Target, a type I restriction modification DNA specificity domain-containing protein from Bacillota (possibly a single domain): MKPKVWEQRKVTDLGEIYIGLVTTMTEHYTDKGHLLIRNSDIKDGYFEFGENPIYLDEEFSERNKLRMHQLGDVITVHTGDIGTSAVIGENEVNSIGFATIVTRPNQEILDSNYFATYLNTDTHKQWAVSMATGDGRSNYNLKDYTKLVVPIPEIEEQKKIAACIVNLNSLITLHQRQTDFYKKISFYYISS

Starting design, a 63-residue minibinder: MSYNFSDAELDAQVDALLSSPLYDDDELDYLRSLSRADARRFARNLLEDDQYFEENPALRRRR

The site had two main regions. The binder's first helix and following loop met target V22, Y29, R38 and F98. Its third helix ran from target T79 and N139, past H78 and L142, to Y18, R67 and E16. All structures and binding outcomes here were computed rather than measured.

Trial 1 combined F42D, L47Y and D49E, and predicted binding weakened relative to the starting design. In the binder's third helix, F42 had rested against target T79 and N139, while L47 only grazed target V22. Binder D49 had hydrogen-bonded to target H78 and the backbone of target L142. The variant could not be placed reliably. Removing the ring or lengthening the acid may have hurt, but the effects were not separable.

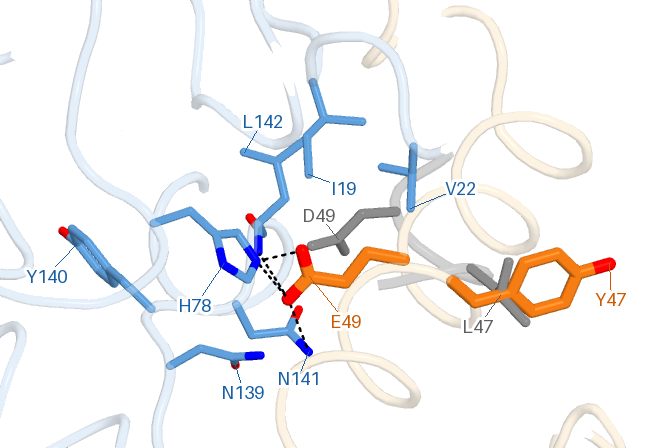
D49E and L47Y near target I19, V22, H78 and L142, with old side chains gray, new ones orange and target residues blue. Throughout, dashed lines are the polar contacts of just the one model drawn; a bond that most other predictions lack is treated as absent in the text.

In trial 2, as a result of P57F, the binder gained predicted affinity. The proline, in the third helix, had made no lasting contact, whereas the phenylalanine lay against target E16 and Y18. Binder R61 also formed a salt bridge with target E16, and binder Y52 reached target T146, although binder L59 left target E16. The ring probably covered useful surface, and removing a proline may have steadied the helix. This variant became the working design.

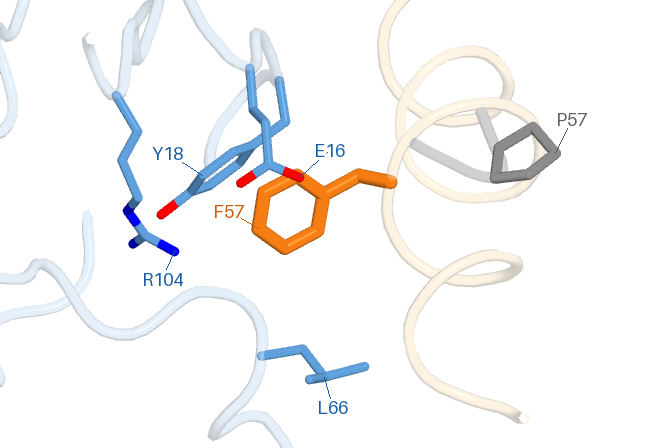
P57F near target E16, Y18, L66 and R104, with the old binder laid onto the new pose.

What L47F did to modelled binding in trial 3 was improve it over the working design. Both side chains only brushed target V22, so the local contacts did not explain the gain. Elsewhere, binder L22 picked up target T24 and binder F53 lost target L66. The substitution was carried forward alongside P57F.

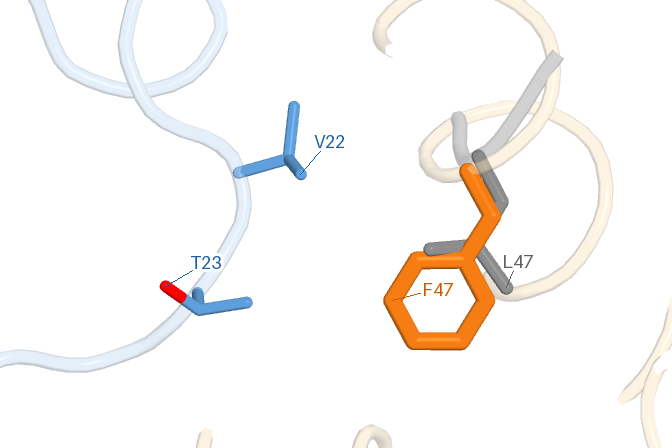
L47F beside target V22 and T23.

Trial 4 made F53Y, and predicted binding was essentially unchanged from the working design. This third-helix ring kept its contacts with target Y18 and R67 and added target I19. Binder E54 gained a salt bridge to target R67, but other contacts disappeared, including binder N45 with target N141. The hydroxyl seemed to be tolerated without net benefit, and the substitution was not kept.

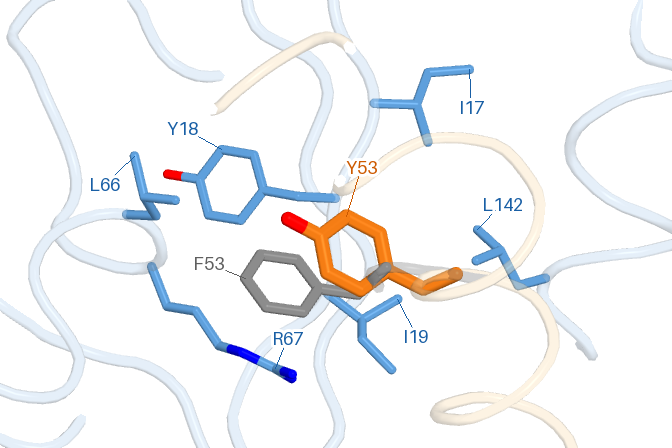
F53Y among target Y18, I19, L66 and R67.

In trial 5, as a result of F42Y, much predicted affinity was lost. The tyrosine still sat against target T79 and N139 and even added a hydrogen bond to that threonine. However, binder L22 lost target T24 and M25, and binder Y30 lost target R137. Accommodating the hydroxyl may have shifted the binder, or cost more in lost hydration than the new bond repaid.

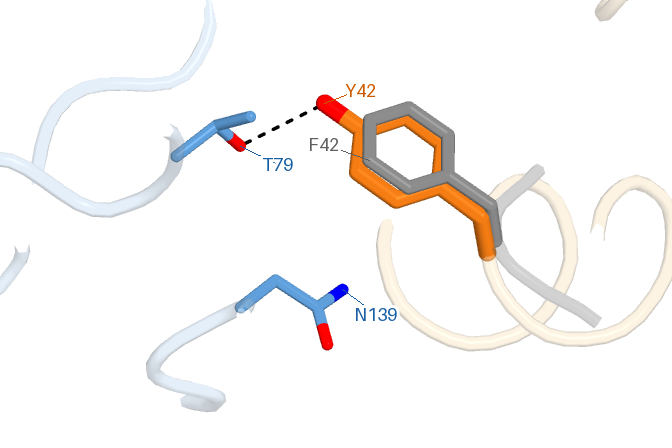
F42Y beside target T79 and N139.

What A16V did in trial 6 was sharply reduce computed binding relative to the working design. The alanine, in the first helix, had scarcely reached target T24. Valine made fuller contact there, while binder L22 lost its own contact with that threonine. Crowding, or valine's weaker preference for helices, may have contributed, though these small changes did not account for so large a drop.

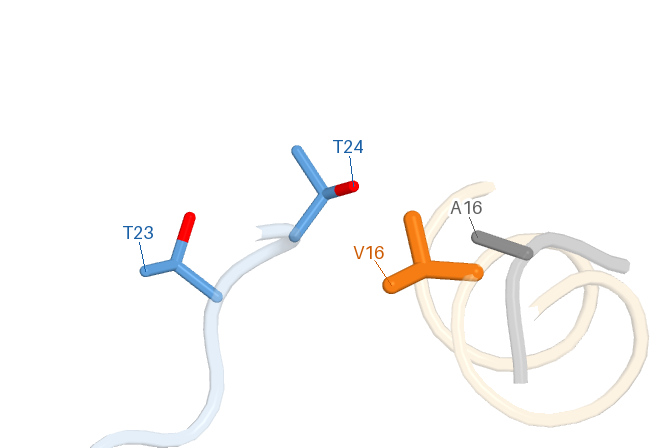
A16V beside target T23 and T24.

Trial 7 introduced F53E, and predicted binding fell far below that of the working design. The phenylalanine had lain against target Y18 and R67, and without it no dependable pose emerged. Although glutamate can pair with arginine, this patch apparently needed a broad ring against its tyrosine and the flank of its arginine.

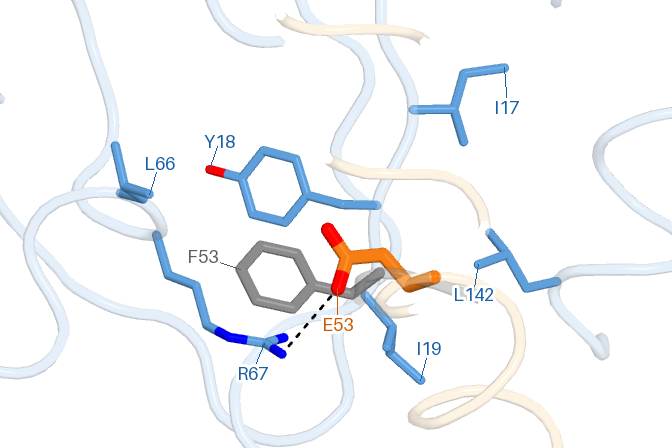
F53E among target Y18, I19, L66 and R67.

In trial 8, D50F resulted in a large loss of expected affinity. The aspartate, in the third helix, had touched target V22 and formed a salt bridge with target R67. The variant's placement was uncertain. Phenylalanine could not supply the charge pairing and was probably too bulky for the space.

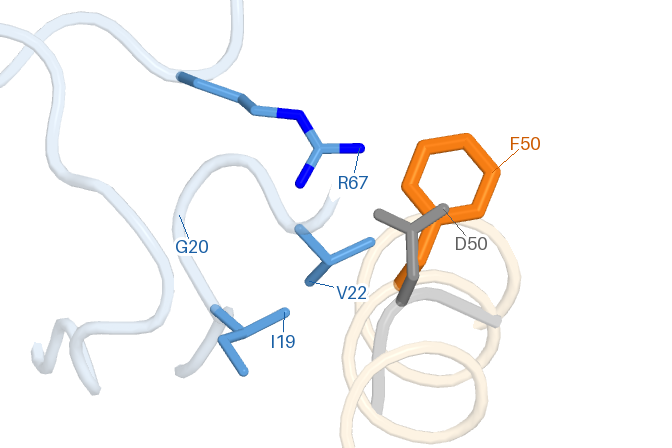
D50F near target I19, G20, V22 and R67, with the variant laid onto the earlier design's pose.

The joint effect of Q13I, F53L and E54Q in trial 9 was to reduce modelled binding greatly. Binder Q13, in the first helix, had hydrogen-bonded to the backbone of target V22, which an isoleucine side chain cannot do. The other substitutions removed the ring facing target Y18 and R67 and a negative charge at the edge of that arginine's reach. No reliable pose resulted, and any of these changes could have contributed.

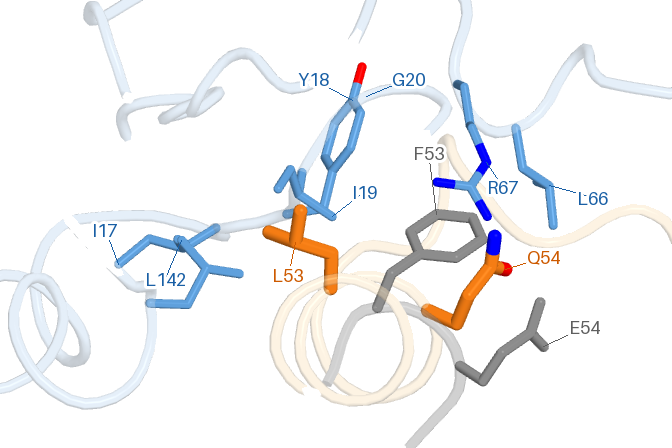
F53L and E54Q near target Y18, I19 and R67, with the variant laid onto the earlier design's pose.

Trial 10 made D49Y, and predicted binding was much weaker than in the working design. The tyrosine fitted against target I19, H78, N141 and L142, but the aspartate's hydrogen bonds to target H78 and the target L142 backbone were gone. Extra bulk apparently could not replace a short carboxylate that satisfied those polar groups.

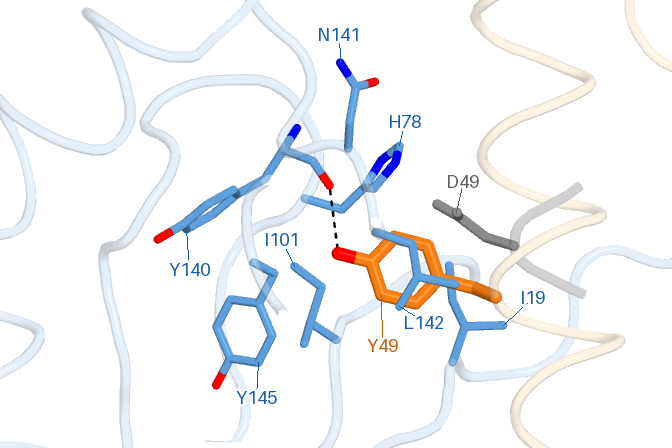
D49Y among target I19, H78, N141 and L142.

In trial 11, as a result of Q13M, F53M and R62D, predicted affinity dropped steeply. Methionines replaced both the hydrogen-bond donor to the target V22 backbone and the ring against target Y18 and R67. Binder R62, late in the third helix, had only skimmed target L66, but an acid there might have been repelled by target E16. The bound arrangement was unresolved, and no single substitution could be blamed.

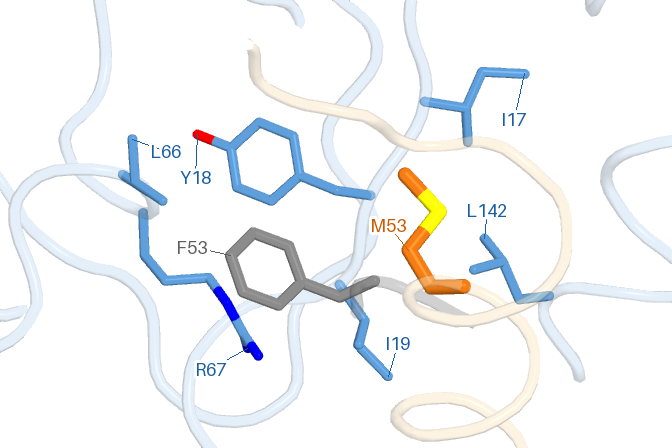
F53M among target Y18, I19, L66 and R67.

What D50Y did to computed binding in trial 12 was reduce it severely. As with phenylalanine, the acid that paired with target R67 was removed and no trustworthy pose was found. A hydroxyl did not rescue the ring, which suggested that the space beside target V22 suited a small, negatively charged side chain.

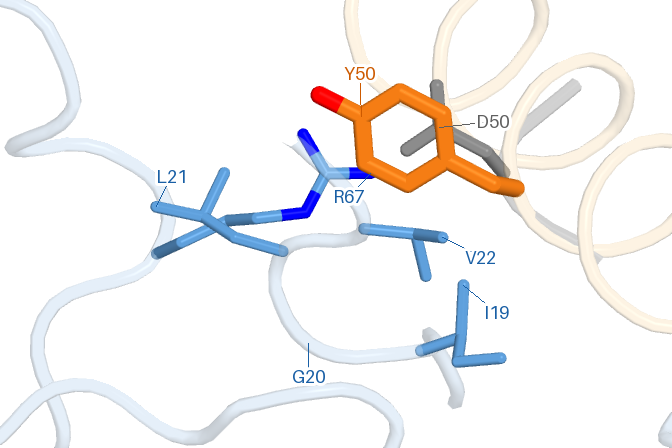
D50Y near target I19, G20, V22 and R67.

Trial 13 introduced L22F, and predicted binding weakened relative to the working design. This loop leucine had nestled against target T24, M25 and F98. Phenylalanine gave up target M25 but added target Y29, L36 and I54. The wider reach did not explain the loss, though the rigid ring may have strained the loop.

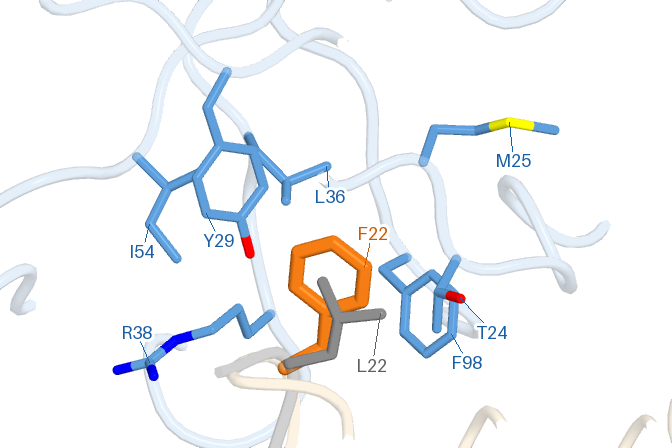
L22F among target T24, M25, Y29, L36, I54 and F98.

In trial 14, as a result of Q13Y, P21G and F53Y, the binder gained predicted affinity. Binder Y13 preserved the hydrogen bond to the target V22 backbone. In the loop, glycine shed proline's packing against target Y29 and I54 but kept the backbone bond to target R38. Its flexibility may have allowed a new bond from the binder S20 backbone to target Y29. Binder Y53 again added target I19, and binder F47 settled against target V22. F53Y alone had been neutral, so the gain presumably involved the other substitutions or the combination. All three entered the working design.

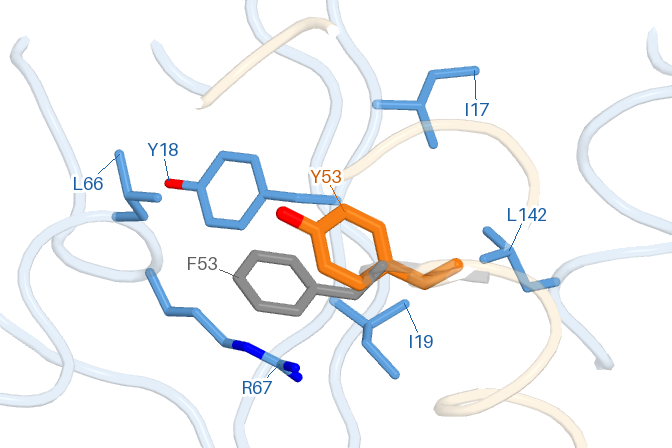
F53Y among target Y18, I19, R67 and L142.

What A37R did in trial 15 was reduce modelled binding relative to that working design. Neither side chain at this third-helix position made sustained contact with the target. Elsewhere, target I19 lost binder D50 and Y53 while gaining binder D49. The effect was presumably indirect, the contacts gave no clear cause, and the alanine stayed.

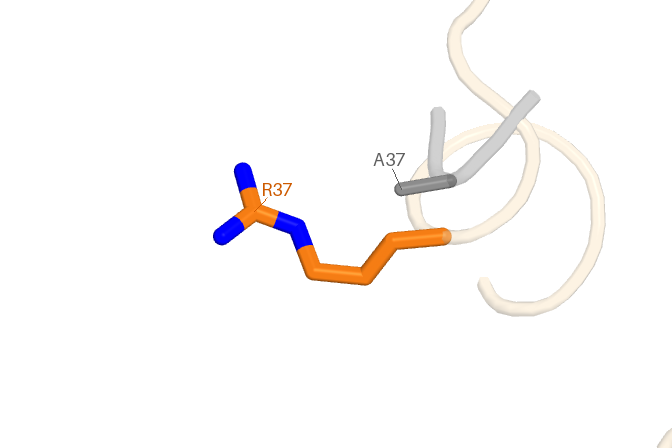
A37R, with no target residue close enough to be drawn.

The best design came from trial 14 and carried Q13Y, P21G, L47F, F53Y and P57F. It was predicted to bind far better than the start, with a confidently modelled interface.

Final design: MSYNFSDAELDAYVDALLSSGLYDDDELDYLRSLSRADARRFARNLFEDDQYYEENFALRRRR

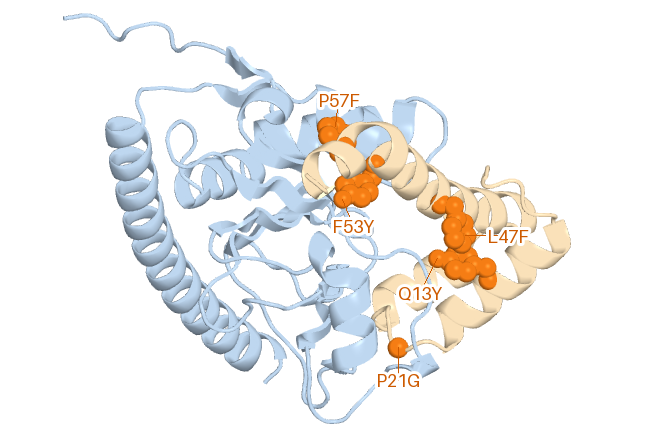
The whole final complex, with the target pale blue, the binder pale orange and side chains that differ from the start as orange spheres.

The predictions favored a third helix with short acids surrounded by aromatic rings. Binder D49 bonded to target H78 and the target L142 backbone, and binder D50 paired with target R67. Phenylalanine or tyrosine suited binder position 53, against target Y18 and R67. Phenylalanine was favored at binder positions 42, 47 and 57, although the last ring's partners shifted from target E16 and Y18 to target T12 and T146 in the final model. Toward the binder's other end, the preferred designs kept a hydrogen-bond donor at 13 for the target V22 backbone, alanine at 16, a loop backbone bonded to target R38, and leucine at 22 against target F98.

The predictions disfavored rings at binder positions 49 and 50, an acid at 53, tyrosine at 42, valine at 16, phenylalanine at 22 and arginine at 37. Leucine or methionine at 53 and nonpolar residues at 13 also fared poorly, but were tested only in combination. Added contacts alone were an unreliable guide, especially where they replaced an existing hydrogen bond.